Side-chain changes in a minibinder against the copper chaperone PCu(A)C

The target was PCu(A)C from Shewanellaceae: MRMISTIFVALVSVFSSSTFATDVKIDDAWIRAMPPTSRVVPIYLTMENTGSKTVSLTAISSPRGYVEIHQTLMKDGMMRMQQVDKVDISAGGKSKLEPAGFHGMLMNFTDGVPAKGESVPLTLTLSNGDKVSITATVKMSADTEDHSHHH

The starting design was a helical minibinder of 75 residues: EELTEEEEEEERNLAIAQKKVKKKLKKKGADLEDIALALMLLPYIKRQGGFKNKEKYIKAMKEVIKIIMEARKNQ

Structure prediction before any mutation:
Amino acid sequence: MRMISTIFVALVSVFSSSTFATDVKIDDAWIRAMPPTSRVVPIYLTMENTGSKTVSLTAISSPRGYVEIHQTLMKDGMMRMQQVDKVDISAGGKSKLEPAGFHGMLMNFTDGVPAKGESVPLTLTLSNGDKVSITATVKMSADTEDHSHHH
Amino acid sequence: EELTEEEEEEERNLAIAQKKVKKKLKKKGADLEDIALALMLLPYIKRQGGFKNKEKYIKAMKEVIKIIMEARKNQ
């Protein structure tokens, strides 16, 4: 009778509360610094899946513009670019967005080309429904070998 | 499967442009990351109709090389 309907509502509520944490950690997020005349800038980052199931990155979004995910393919010394719908992150593994592999391309800038030193907000959408909010630093390279501060 | 004749020509022009841009940037001392970035820019310009004929893709190649060389000067 009326008691069965109450039980179904409770079950739905329990499932809704599971979005706090994700097993995917983002590291080394950055945007390659480009001159103000550029039409696109690449996004690079590392994703680590500490969970037991494969998940995929399915979208990147930003208030600074539109992002596509692309894969670089090398064939006979020729570089080809292909937009992809996802980047798989194996259980217990890592996946990278990097210059000669998968990468994000930020374009259609809402506020000009991001400048060196800026922090750009990114939202990563995962195949399991999780969203990860991070910032990417605009810089010339991934690395922390900036020795100008060693003095 | 079936690319139109226009789409096939644009793909050939893209391949030509990528070879020429790679060669030119290597001569100018660009590293592999900058060359990869340049080659990523050309398909974007193609999507905007920049590869329909030789005049247009030559312009696209010059624009991409200029962007990369400007980026290198600001390092």
């Amino acid at each position: 009778m009326r008691m069965i309907s109450t039980i179904f509502v409770a079950l739905v509520s329990v499932f809704s509360s599971s979005t706090f944490a994700t097993d995917v950690k983002i590291d080394d997020a950055w945007i390659r610094a480009m001159p103000p005349t550029s039409r696109v800038v690449p996004i690079y980052l590392t994703m680590e899946n500490t969970g037991s199931k494969t998940v995929s990155l399915t979208a990147i979004s930003s208030p600074r513009g539109y992002v596509e995910i692309h894969q670089t393919l090398m064939k006979d010394g020729m570089m080809r670019m292909q937009q992809v719908d996802k980047v798989d992150i194996s259980a217990g593994g890592k996946s990278k967005l990097e210059p000669a592999g998968f990468h994000g391309m930020l374009m259609n800038f809402t506020d000009g080309v991001p400048a060196k030193g800026e922090s750009v907000p990114l939202t990563l959408t995962l195949s399991n429904g999780d969203k990860v909010s991070i910032t990417a630093t605009v810089k010339m390279s991934a690395d922390t070998e900036d020795h100008s501060h060693h003095h | 499967e079936e690319l139109t004749e226009e789409e096939e020509e644009e793909e050939r022009n893209l391949a030509i442009a990528q070879k020429k841009v790679k060669k030119k940037l290597k001569k100018k001392g660009a590293d592999l990351e900058d060359i990869a970035l340049a080659l990523m820019l050309l398909p974007y310009i193609k999507r905007q109709g920049g590869f329909k004929n030789k005049e247009k893709y030559i312009k696209a190649m010059k624009e991409v090389i200029k962007i990369i060389m400007e980026a290198r000067k600001n390092q």

The site combined strands and loops. Target residues V40, P42, M79, M81, M105 and M107 formed a methionine-rich nonpolar surface, extended by M34, P35 and P99 in the loops, while R32, R39, R80 and E68 offered charges. The binder's second helix made most of the contact, with the first reaching target M79 and R80 and the third lying against the P35 loop. All structures and outcomes described here were computed, and none was measured in an experiment.

Each variant was compared with its parent, the best design up to that point. K19->F, in the binder's first helix, left the modelled interaction about the same. Neither lysine nor phenylalanine made steady contact with the target, so the aromatic ring presumably had nothing to contribute. The change was not kept.

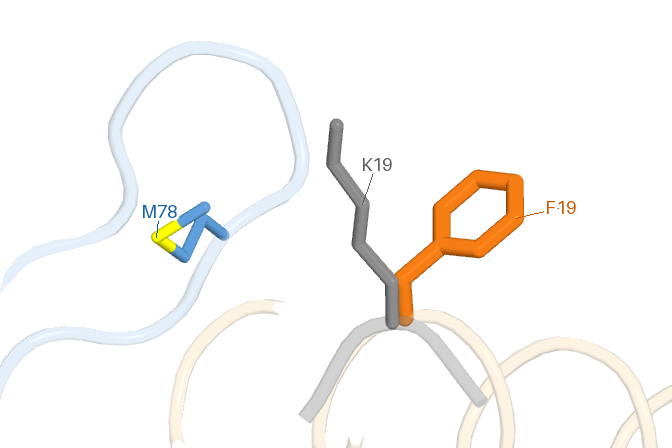
Binder K19->F near target M78, with the old side chain in gray, the new one in orange and the target in blue. In every panel, a dashed line is a polar contact in that particular model; some don't hold up in repeat predictions, and the text doesn't count them.

A71->L, in the third helix, was predicted to bind about as tightly as the parent. Alanine had touched target P35, whereas leucine met M34 instead, and binder Q75 lost its contact with target M140. The larger side chain seemed only to trade contacts, and A71 stayed.

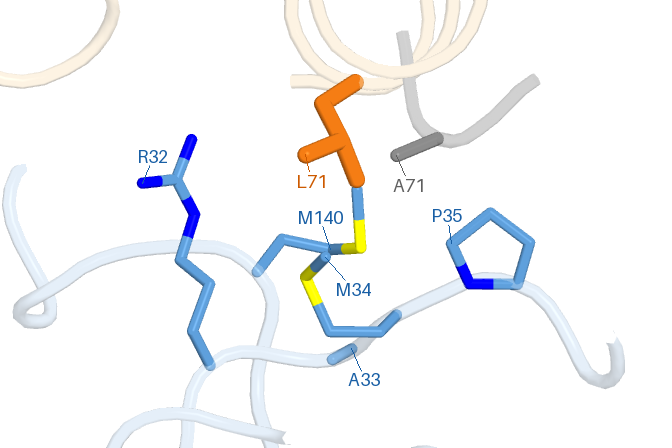
Binder A71->L with target R32, A33, M34, P35 and M140.

With Q48->E, in the second helix, expected binding was essentially unchanged. The glutamine's hydrogen bond to target R39 became a salt bridge, with the glutamate also resting against that arginine. Meanwhile, binder Y44 gave up target R39 and touched H70. Charged groups must shed water to pair up, which may explain why the salt bridge brought no clear gain. The parent was retained.

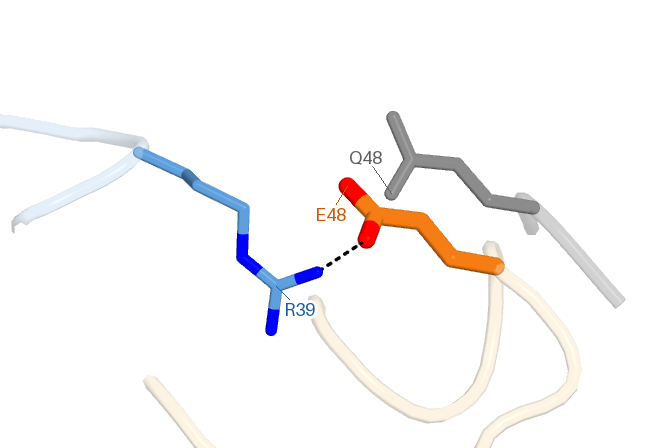
Binder Q48->E beside target R39.

K22->R + I67->L made no appreciable difference to the modelled interaction. Position 22, in the first helix, had no steady target partner with either basic residue. In the third helix, isoleucine had touched target P35 and S38, while leucine kept only P35, and binder A71 came away from that proline. A similar aliphatic residue was apparently tolerated at 67, but neither change was carried forward.

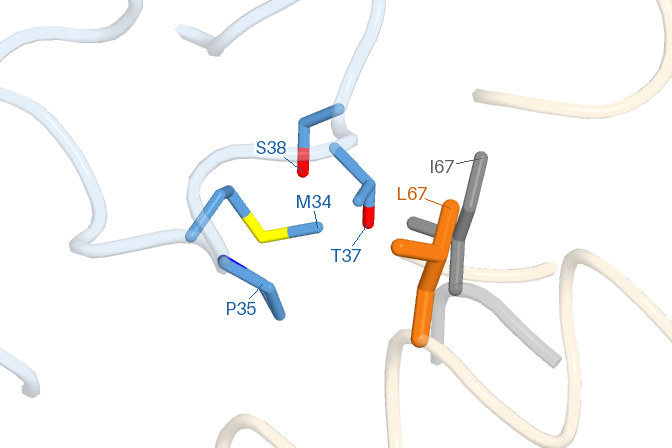
Binder I67->L with target M34, P35, T37 and S38.

Q18->V + E33->L was predicted to bind more tightly and became the new parent. In the first helix, valine gave up the glutamine's hydrogen bond to the backbone of target M79 and found no steady replacement. In the second, leucine lay against target P99, as glutamate had. Binder M40 gained target V40 and V41 while leaving H103, and binder Q75 lost target M140. A nonpolar side chain plausibly suited the proline ring better than a carboxylate did, but because the changes came together, neither could be credited alone.

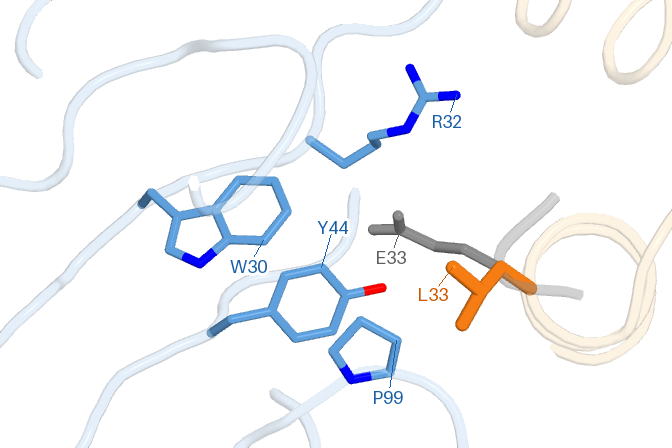
Binder E33->L with target W30, R32, Y44 and P99.

I67->K was expected to be a much weaker binder and was discarded. The parent's isoleucine sat against target P35 and S38. The lysine variant could not be placed reliably on the target, so there were no new contacts to inspect. Since leucine had been tolerated here, the likely problem was putting a charge where the loop favored a hydrocarbon surface.

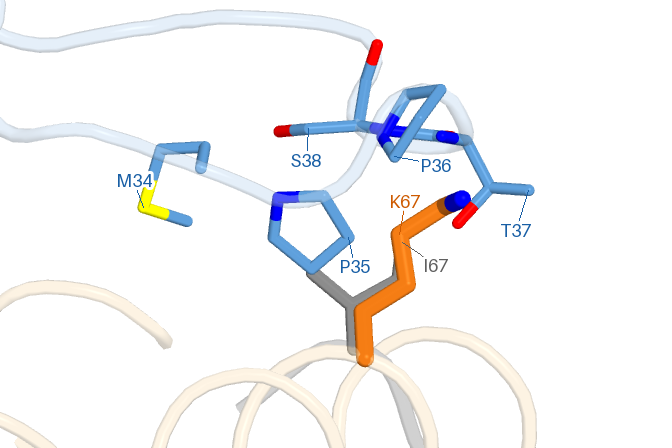
Binder I67->K laid onto the parent's pose, with the target loop from M34 to S38.

Q48->Y made the modelled interaction far weaker and was also dropped. In this parent the glutamine only grazed target R39, and with tyrosine the binding arrangement became uncertain. Losing so light a contact could hardly explain the result. Given that glutamate had been neutral earlier, the bulky ring may have been hard to accommodate.

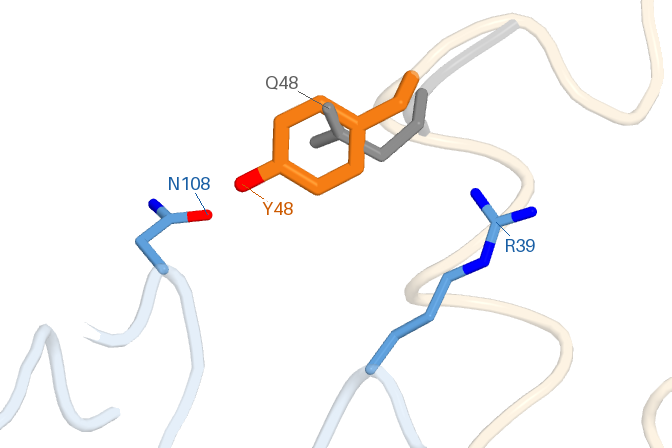
Binder Q48->Y laid onto the parent's pose, with target R39 and N108.

L37->V, in the second helix, was expected to be a stronger binder and was carried forward. Valine touched the same target residues as leucine: R32, M34 and P42. The gains appeared nearby, where binder L33 reached target W30 and S141, and binder M40 regained target H103. One reading is that the shorter side chain still covered its nonpolar patch while allowing its neighbors on the helix to settle closer.

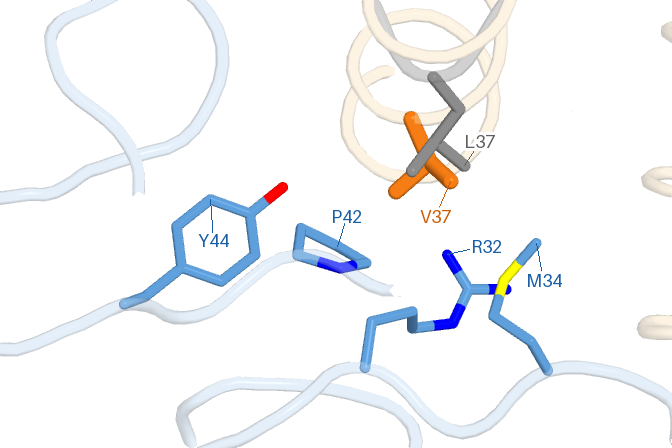
Binder L37->V with target R32, M34, P42 and Y44.

P43->N, further along the same helix, was predicted to bind much more tightly and became the parent. Both residues touched target M81, so the local contact did not explain the gain. Elsewhere, binder L32 picked up target A100, binder L33 reached target Y44, and binder I35 met target M79. Binder V18 lost a contact it had by then acquired with M79, and binder M40 left target H103. Proline lacks the backbone NH needed for helical hydrogen bonding, so removing it may have let the helix lie better across the site. That would make the loss of proline more important than the choice of asparagine, though no other replacement was tried.

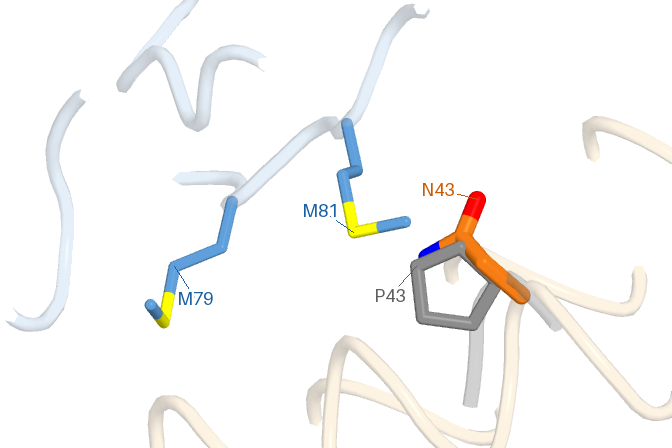
Binder P43->N with target M79 and M81.

L39->V, also in the second helix, left predicted binding about level with the new parent. Leucine had spanned target T72, M79 and M81, whereas valine reached only M79. Binder I35 also lost target M79, and binder V37 lost target P42. The interface appeared to tolerate this thinner packing, but shortening a leucine did not repeat the benefit seen at 37, and L39 stayed.

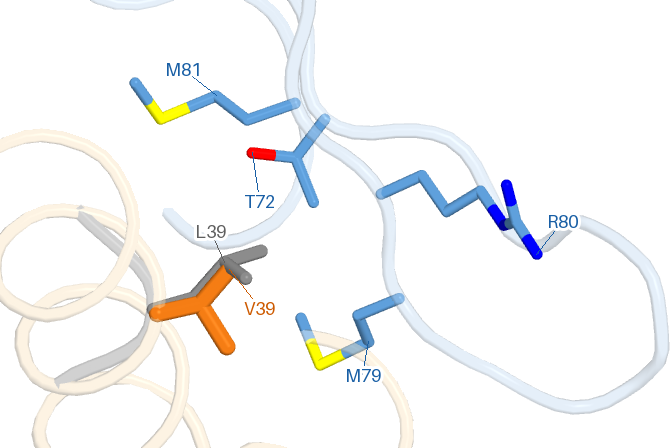
Binder L39->V with target T72, M79, R80 and M81.

L33->N + I68->A was expected to be a comparable binder and was not adopted. Leucine had contacted target W30, R32, Y44, P99 and S141. Asparagine stayed against R32 and P99 and formed hydrogen bonds to R32 and the backbone of target M140. In the third helix, I68 had only brushed target M34, and alanine had no steady partner. Binder V37 picked up target R32 again, while binder I35 and A71 lost target M79 and P35, respectively. The new polar interactions may have offset the lost packing.

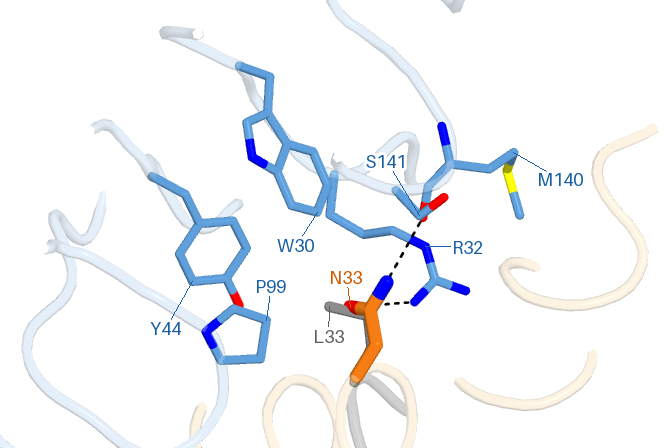
Binder L33->N with target W30, R32, Y44, P99, M140 and S141.

After L33->M, the modelled interaction was neither clearly stronger nor weaker. Methionine retained target W30, R32 and P99 but not Y44 or S141. Binder M40 exchanged target V40 and V41 for H103, and binder L39 and L41 gained target R80 and R39, respectively. Position 33 seemed able to meet this surface in several ways, and leucine remained.

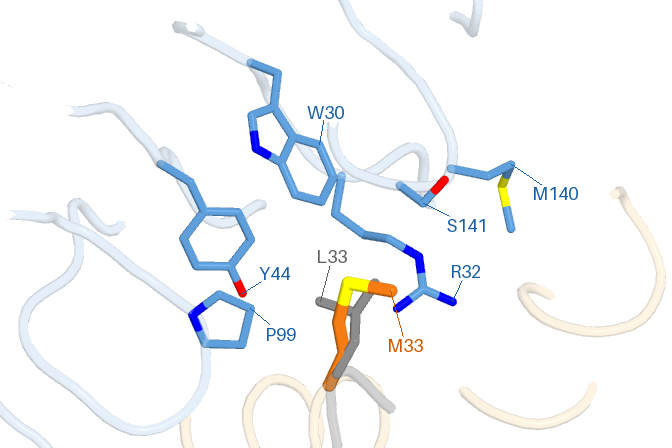
Binder L33->M with target W30, R32, Y44, P99, M140 and S141.

D34->F, in the second helix, was predicted to bind far more weakly and was rejected. Aspartate had formed a salt bridge with target R32, and the phenylalanine variant gave no trustworthy binding geometry. The charge pair probably helped anchor the helix, although its loss could not be separated from the effect of adding a large ring.

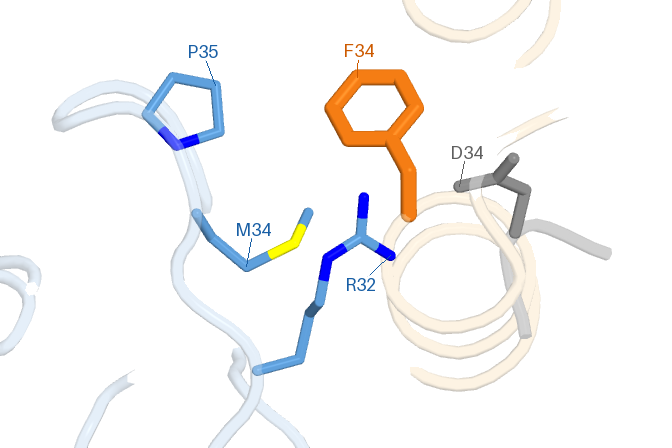
Binder D34->F laid onto the parent's pose, with target R32, M34 and P35.

With E11->T + A71->Y, the modelled interaction became much weaker, so the parent stood. Threonine lost the first helix's salt bridge to target R80 and made no steady contact. Tyrosine kept the alanine's contacts with target M34 and P35 and added A33 and M140. Binder V18 regained target M79, but on the second helix I35, V37 and M40 lost target M79, P42 and M81, respectively. The missing salt bridge, a ring levering the binder out of position, or both could have been responsible. Extra contacts at one residue evidently did not guarantee a better interface.

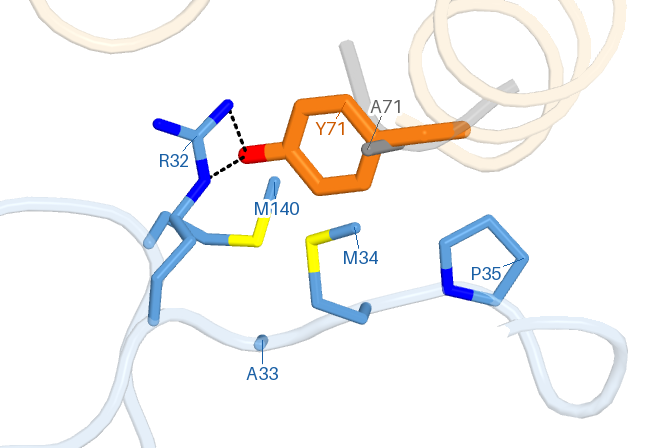
Binder A71->Y with target R32, A33, M34, P35 and M140.

L39->F + R47->K, both in the second helix, was predicted to bind about as well as the parent and was not kept. Phenylalanine covered target T72, M79 and M81, as leucine had, and added R80. Lysine preserved the arginine's salt bridge to target E68. Binder M40 gained target H103, and the backbone of binder N74 hydrogen-bonded to target K116, but binder L32, I35 and V37 lost target A100, M79 and P42, respectively. Both changes conserved the local chemistry, and the gains and losses may have cancelled.

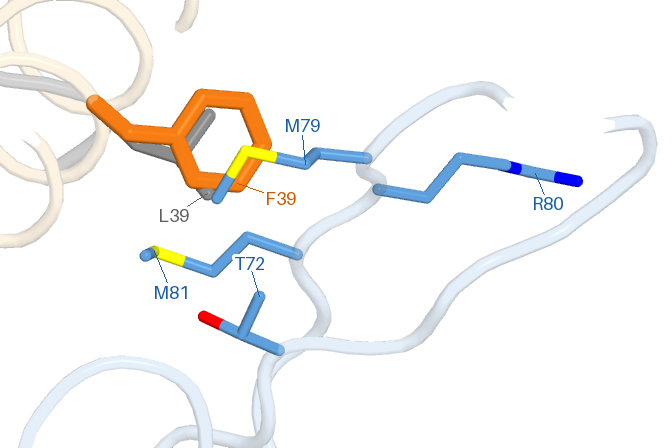
Binder L39->F with target T72, M79, R80 and M81.

M40->V, in the middle of the second helix, was expected to be a weaker binder and was set aside. Methionine had stretched across target V40, V41, P42, M81 and M105. Valine kept target V40 and M105 and added H103, but missed the rest. Binder L32 and I35 lost their contacts, binder L41 switched from target V40 to M34, and binder V37 gained target R32. A short, branched side chain probably could not fill the space that flexible methionine had occupied.

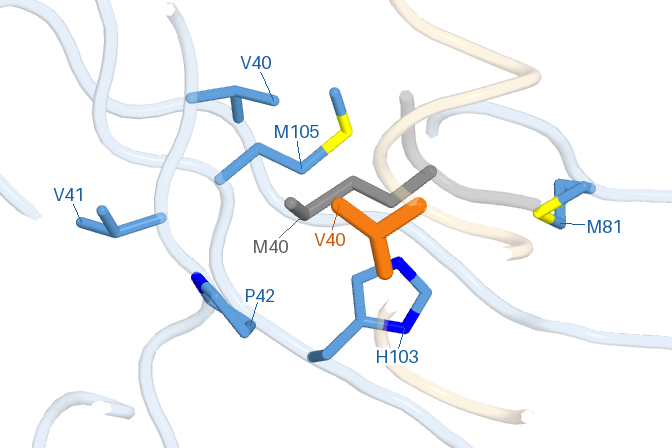
Binder M40->V with target V40, V41, P42, M81, H103 and M105.

The best design overall carried Q18->V + E33->L + L37->V + P43->N. It had a confidently modelled interface and was predicted to bind much more tightly than the starting design.

Its sequence was: EELTEEEEEEERNLAIAVKKVKKKLKKKGADLLDIAVALMLLNYIKRQGGFKNKEKYIKAMKEVIKIIMEARKNQ

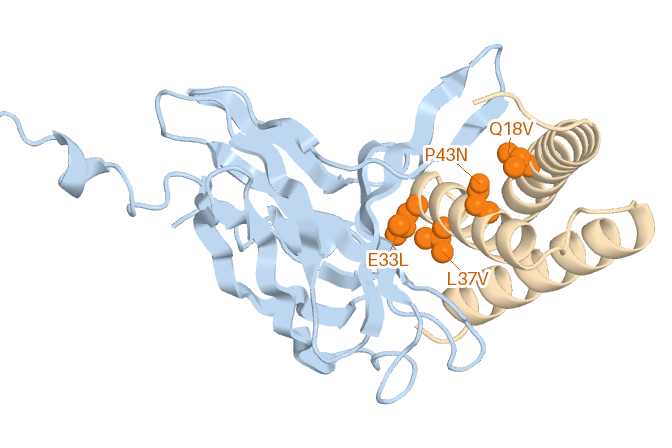
The whole final complex, with the target in pale blue, the binder in pale orange and the side chains that differ from the start as orange spheres.

Taken together, the predictions favored a second helix that laid a mostly nonpolar face across the target's methionine-rich surface. On the binder, that meant a long, flexible methionine at 40, a compact valine at 37, and asparagine rather than proline at 43. Binder L41 and Y44 added to this face but were never varied. Position 39 accepted hydrophobic residues from valine to phenylalanine. Position 33 accommodated uncharged leucine, methionine or, in a paired change, asparagine. On the third helix, an aliphatic residue at 67 suited the target's P35 loop, and alanine was sufficient at 71.

Around that core, the predictions favored keeping complementary charges: an acid at binder 34 for target R32, probably another at 11 for target R80, and either arginine or lysine at 47 opposite target E68, although no uncharged residue was tried there. They argued against lysine at 67, aromatic rings at 34 or 48, shortening 40 to valine, and combining the loss of the acid at 11 with tyrosine at 71.